Side-chain replacements in a minibinder against the ADAMTS5 disintegrin domain

Target, the disintegrin domain of mouse ADAMTS5 (a disintegrin and metalloproteinase with thrombospondin motifs 5): ELPGQTYDATQQCNLTFGPEYSVCPGMDVCARLWCAVVRQGQMVCLTKKLPAVEGTPCGKGRVCLQGKCVDKTKKKYYSTSS

Starting binder, 93 residues: NLLKKLKNVSFWFDDDGKAGIMFDGSKNAKANKEFYSSLSKSQKKIFKKIMKKYAKKIKKLLKKKLSYKKEDKELVKLLTEMKKEIAKEIEKQ

This is the structural model for those sequences.
């Protein structure tokens, strides 16, 4: 079981920036964890250079491995286009 | 009108002094693209200059290892200043 299966991207953002932060929509979190907060009605996305941990979900049936969002059920796919 | 559009713009800031508008993934992505497209070439230059100025300030903020509360307070202050400066400088064009 990979650590990202236990601590998802939102929990990683909570630990990095604080409890009101969540994962940024539409950003590649695997290479660099992007965390969002809404302030004054605006979304702001921030990062501190850390990739999401191994196994972090990043799409339907996909997890982060070595900084890339890959299909966890098909090992033959060695990269993503994302 | 630009100031009102600016209130709905979503931003990103990295820890290397870079910044931009969220063009994908947010429910406001279309509005964010329309806001930027509505700017003239000279307005885009000023917008990018101010964004770079505040991206540098946010880079420094993120490295200070402040508590969550202090970091968030400083972030809000910088975002408020940035939006006021953008609105002021773009209206001059």
């Amino acid at each position: 079981e990979l650590p990202g299966q236990t601590y998802d991207a939102t929990q990683q953002c909570n630990l990095t920036f604080g409890p009101e932060y969540s994962v940024c929509p539409g950003m590649d979190v695997c290479a660099r964890l992007w965390c969002a907060v809404v302030r004054q009605g605006q979304m702001v996305c921030l990062t501190k250079k850390l990739p999401a941990v191994e196994g972090t979900p990043c799409g339907k049936g996909r997890v982060c491995l070595q900084g890339k969002c890959v299909d966890k059920t098909k090992k033959k796919y060695y990269s993503t286009s994302s | 009108n630009l100031l009102k559009k600016l209130k709905n713009v979503s931003f990103w800031f990295d820890d290397d002094g870079k910044a931009g508008i969220m063009f994908d993934g947010s429910k406001n992505a279309k509005a964010n693209k329309e806001f930027y497209s509505s700017l003239s070439k000279s307005q885009k230059k000023i917008f990018k200059k101010i964004m770079k100025k505040y991206a540098k300030k946010i880079k420094k903020l993120l490295k200070k290892k402040l508590s969550y509360k202090k970091e968030d307070k400083e972030l809000v202050k910088l975002l408020t200043e940035m939006k006021k400066e953008i609105a002021k400088e773009i209206e001059k064009q």

The site centres on a target strand containing Met43, Val44 and Cys45, which pairs with the binder's first strand. Target Trp34 and Lys49 lie nearby, and the binder's fourth helix reaches target Phe17 and Arg39. All structures and outcomes here are computed and would need experiments to confirm them. Each trial alters the current lead, the best binder so far.

Tighter or looser binding after changing valine 9 to leucine, aspartate 24 to glutamate and lysine 27 to proline? Neither, really, by prediction. Leu9 keeps the hydrogen bond to target Gln42, which uses the binder's backbone and so may not depend on the side chain. Both loop positions stay marginal to the interface.

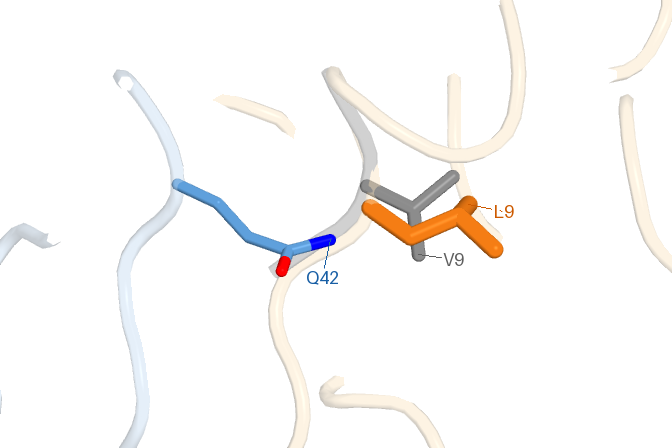
Valine 9 to leucine beside target Gln42, with the old side chain gray, the new orange and target residues blue. In every panel, a dashed line is a polar contact in that particular model; the discussion ignores those that don't recur across predictions.

Is it favourable to change glycine 25 to proline, serine 26 to glutamate and leucine 79 to isoleucine? The predicted effect is neutral. Ile79 rests against target Val44 as the similarly hydrophobic leucine does. Pro25 meets target Gly26, but Glu26 finds no steady partner, and binder Leu6 loses its hydrogen bond to target Gln42.

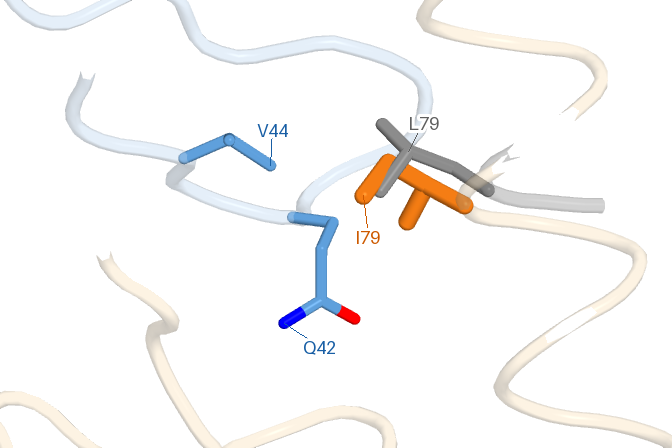
Leucine 79 to isoleucine, with target Gln42 and Val44.

Does changing serine 10 to valine and valine 76 to lysine strengthen or weaken the complex? It is predicted to do neither, so the starting design remains the current lead. Val10 lies against target Met43, as serine does, while position 76 trades target Arg39 for Gln40.

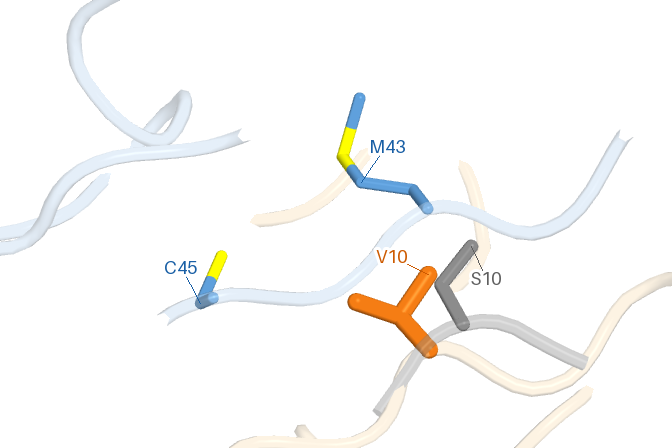
Serine 10 to valine, with target Met43 and Cys45.

Tighter or looser after tyrosine 68 to phenylalanine and glutamate 71 to arginine? Slightly tighter, as modelled, and both replacements carry forward. Lacking the hydroxyl, Phe68 gives up a hydrogen bond to the backbone of target Leu15 and lies across target Thr16, Phe17 and Gly18. Position 71 loses its salt bridge with target Lys48, but the long arginine touches target Phe17 and hydrogen-bonds to its backbone. Neither replacement can be credited alone.

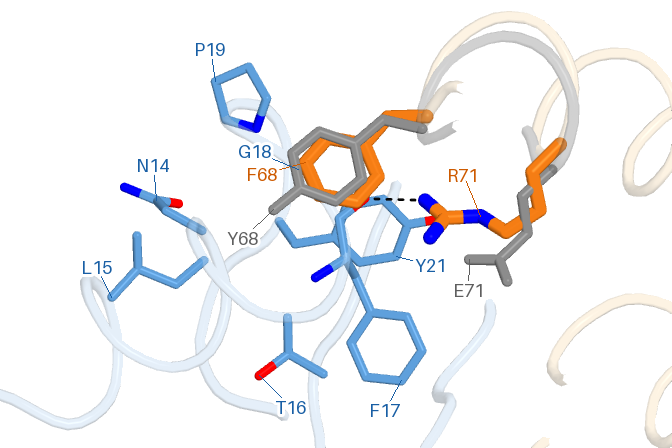
Tyrosine 68 to phenylalanine and glutamate 71 to arginine, with target Asn14 through Pro19 and Tyr21.

Could you say whether lysine 7 to arginine, lysine 44 to arginine and phenylalanine 68 to histidine favour binding? They are computed to be neutral. His68 stays against target Phe17 and Gly18 and bonds to the Phe17 backbone, perhaps offsetting lost contact with target Thr16. Arg7 makes a backbone hydrogen bond to target Gln42, while position 44 remains uninvolved.

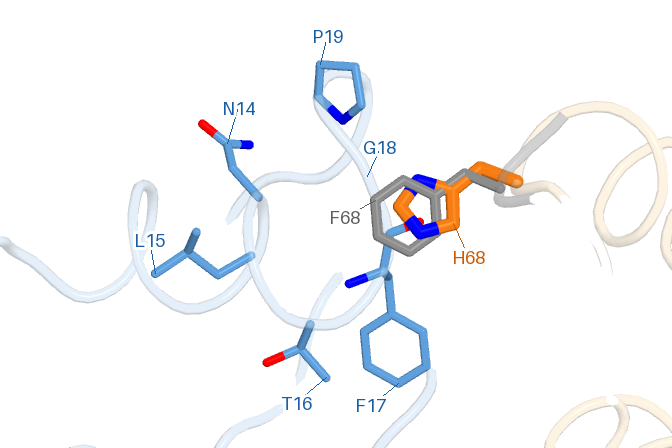
Phenylalanine 68 to histidine, with target Asn14 through Pro19.

Do tryptophan 12 to valine, phenylalanine 13 to histidine and valine 76 to lysine strengthen or weaken the complex? They weaken it, by prediction. Small Val12 touches target Cys45 instead of Trp34. The more polar His13 keeps backbone pairing with target Cys45, but loses it with Thr47 and no longer covers Val44 and Leu46. Lys76 only grazes target Gln40. Reduced hydrophobic packing along the strand is a likely cause.

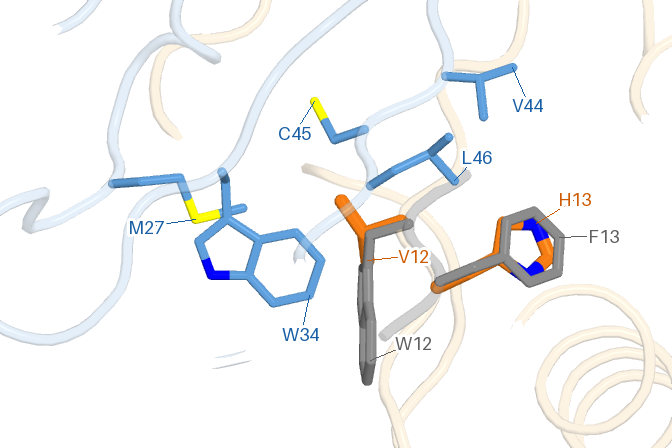
Tryptophan 12 to valine and phenylalanine 13 to histidine, with target Trp34, Val44, Cys45 and Leu46.

Tighter or looser after valine 9 to isoleucine and phenylalanine 68 to serine? Predicted binding hardly moves. Ile9 retains the backbone bond to target Gln42. Ser68 merely brushes the patch around target Phe17, which suggests that a ring at position 68 is dispensable.

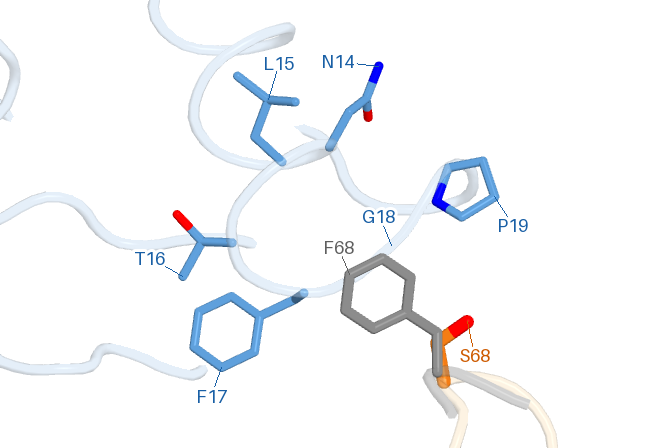
Phenylalanine 68 to serine, with target Asn14 through Pro19.

Are tryptophan 12 to leucine, lysine 18 to phenylalanine and aspartate 24 to glutamine favourable? Yes, predicted binding improves, and this becomes the current lead. Leu12 keeps tryptophan's contact with target Trp34 and adds Met27 and Cys45. Phe18 also settles against target Trp34, whereas lysine has no steady partner. Position 24 still just skims target Pro25. Better coverage of this hydrophobic patch plausibly outweighs the loss of backbone bonds to target Gln42.

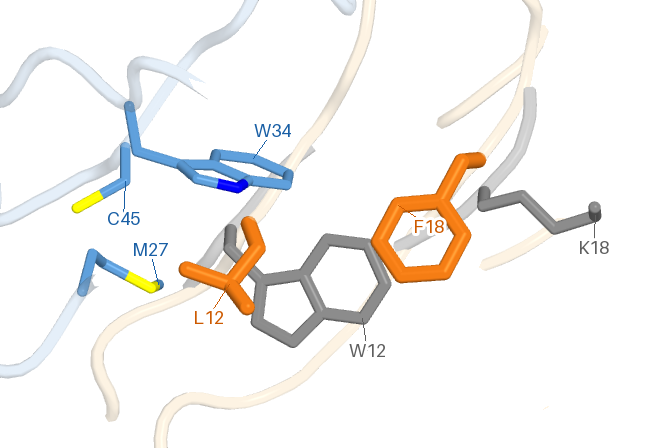
Tryptophan 12 to leucine and lysine 18 to phenylalanine, with target Met27, Trp34 and Cys45.

Do aspartate 14 to histidine, phenylalanine 68 to valine and threonine 80 to glutamine strengthen or weaken the complex? They weaken it greatly, as modelled. His14 adds contacts with target Arg32, Trp34 and Thr47, and Gln80 bonds to target Gln40. However, binder Phe18 leaves target Trp34, and neither Val68 nor Arg71 lies against target Phe17. Histidine may displace Phe18, gaining contacts at the expense of a more useful one.

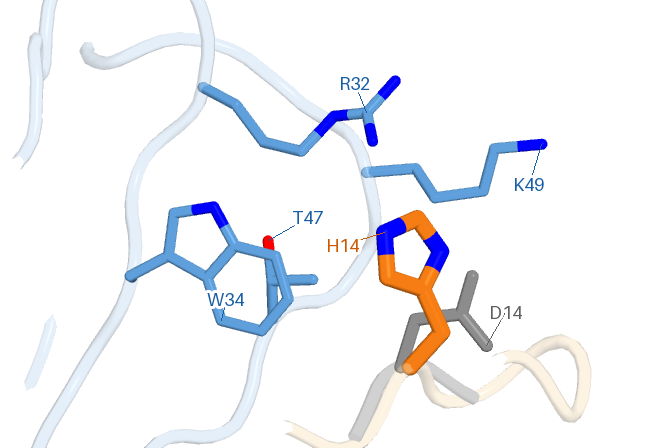
Aspartate 14 to histidine, with target Arg32, Trp34, Thr47 and Lys49.

Tighter or looser after phenylalanine 68 to histidine, arginine 71 to glutamate and lysine 83 to methionine? Far looser, by prediction. The binder cannot be placed reliably, so its new contacts are unknown. In the current lead, Arg71 hydrogen-bonds to target Phe17 and Tyr21, and Lys83 to target Gln42. Glutamate and methionine side chains cannot donate such bonds, which may matter, although the starting design accommodates Glu71.

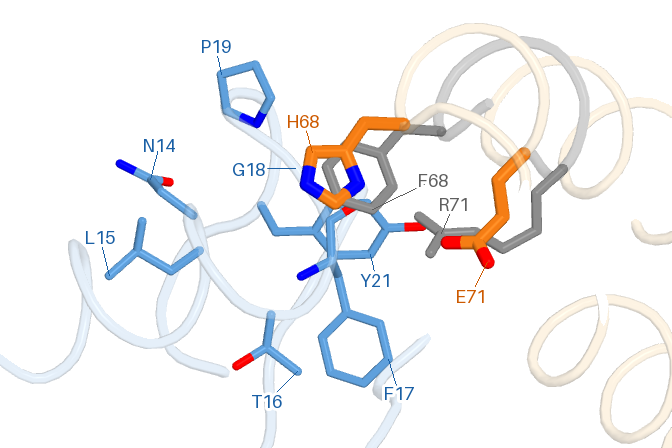
Phenylalanine 68 to histidine and arginine 71 to glutamate, with target Asn14 through Pro19 and Tyr21.

Would leucine 12 to tyrosine, phenylalanine 47 to valine and phenylalanine 68 to lysine favour binding? No, the prediction is strongly unfavourable. Tyr12 loses target Met27, and binder Phe18 again loses target Trp34. Lys68 stays against target Phe17 and Gly18. Position 47 has no steady target contact before or after, but shrinking it could disturb the binder's own fold.

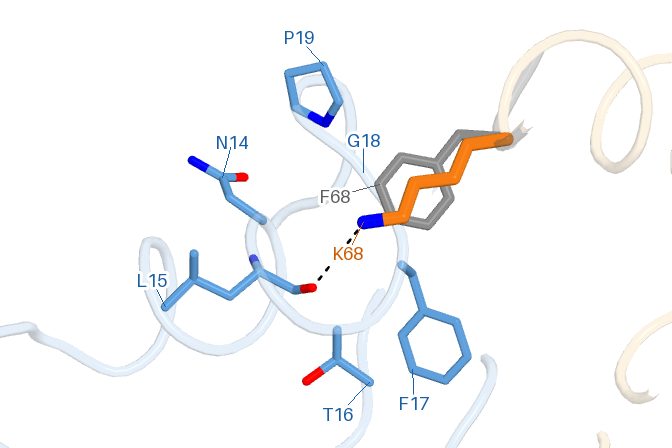
Phenylalanine 68 to lysine, with target Asn14 through Pro19.

Do phenylalanine 13 to tyrosine, arginine 71 to isoleucine and lysine 83 to tyrosine strengthen or weaken the complex? They are predicted to weaken it severely, with no dependable arrangement to explain why. Possible causes are losing the hydrogen bonds of Arg71 and Lys83, or bringing a hydroxyl near hydrophobic target Val44, where Phe13 sits.

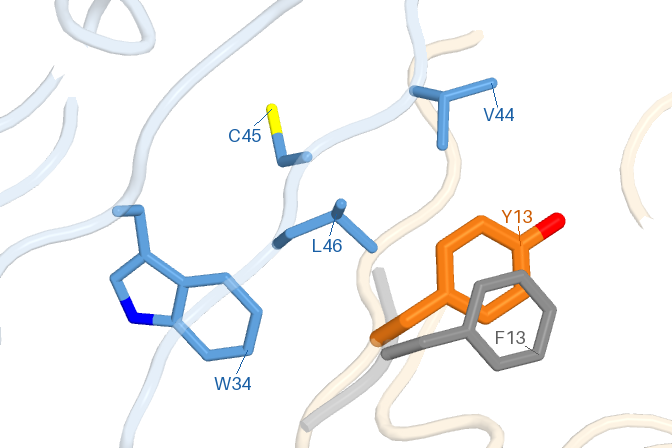
Phenylalanine 13 to tyrosine, with target Trp34, Val44, Cys45 and Leu46.

Tighter or looser after serine 10 to valine, aspartate 16 to glutamate and valine 76 to lysine? Slightly tighter, as computed, and all three are kept. Val10 nestles against target Met43 and Cys45, where serine only grazes Met43, and the backbone bonds to target Gln42 return. Glu16 touches target Lys49 without aspartate's salt bridge, and position 76 moves from target Arg39 to Gln40. Val10 with Lys76 is neutral in an earlier trial, so either Glu16 or the changed surroundings could make the difference.

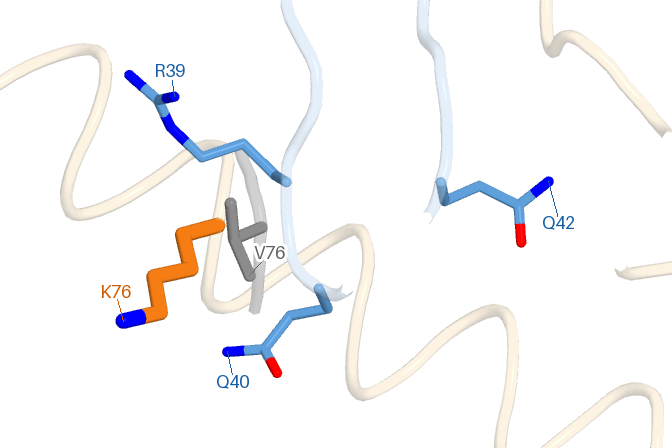
Valine 76 to lysine, with target Arg39, Gln40 and Gln42.

Is it favourable to change valine 9 to leucine, valine 10 to phenylalanine and phenylalanine 11 to methionine? No, predicted binding is far worse, and the complex is too uncertain to read contacts from. Since Leu9 is tolerated earlier, suspicion falls on Phe10 crowding target Met43 and Cys45, or on removing the Phe11 ring from beside target Gln42.

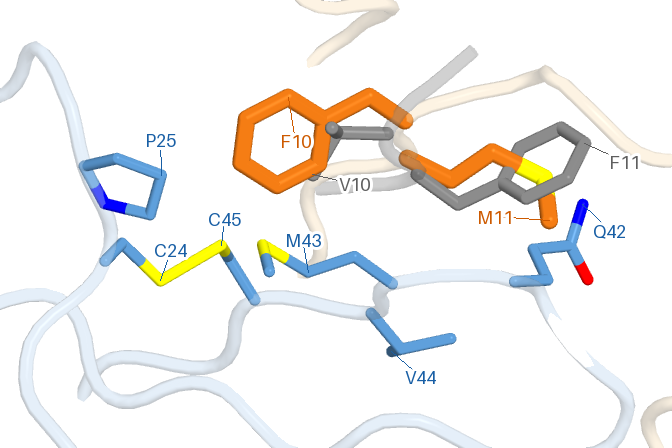
Valine 10 to phenylalanine and phenylalanine 11 to methionine, with target Gln42 through Cys45.

The best design overall carries Val10, Leu12, Glu16, Phe18, Gln24, Phe68, Arg71 and Lys76. Its interface is modelled with confidence, and it is predicted to bind far better than the start.

Its sequence: NLLKKLKNVVFLFDDEGFAGIMFQGSKNAKANKEFYSSLSKSQKKIFKKIMKKYAKKIKKLLKKKLSFKKRDKELKKLLTEMKKEIAKEIEKQ

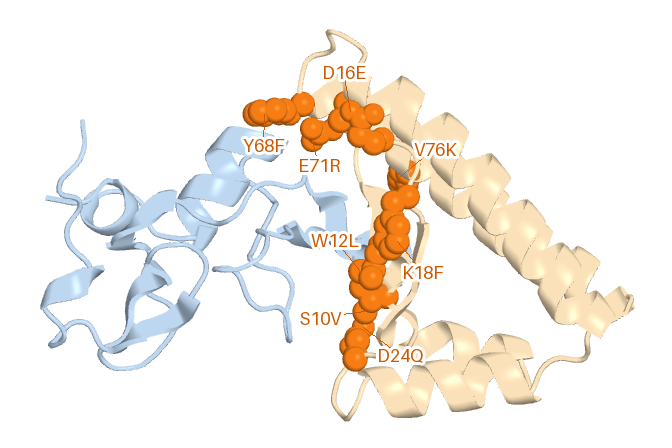
The whole final complex, with the target pale blue, the binder pale orange and side chains that differ from the start as orange spheres.

For this target, the predictions favour a binder strand whose Phe11 and Phe13 pair through the backbone with target Met43, Cys45 and Thr47. Around it they favour hydrophobic side chains: a compact valine at position 10, leucine at 12 against target Met27 and Trp34, and phenylalanine at 18, also on Trp34. On the fourth helix, they favour long hydrogen-bond donors at 71 and 83, facing target Phe17 and Gln42, and an aliphatic residue at 79 against target Val44. Positions 9 and 68 tolerate some variety. Because the replacements come in groups, the cautions are inferences: avoid bulk at 10, replacing the phenylalanines at 11 and 13, dislodging Phe18 from target Trp34, and removing Arg71 and Lys83 together.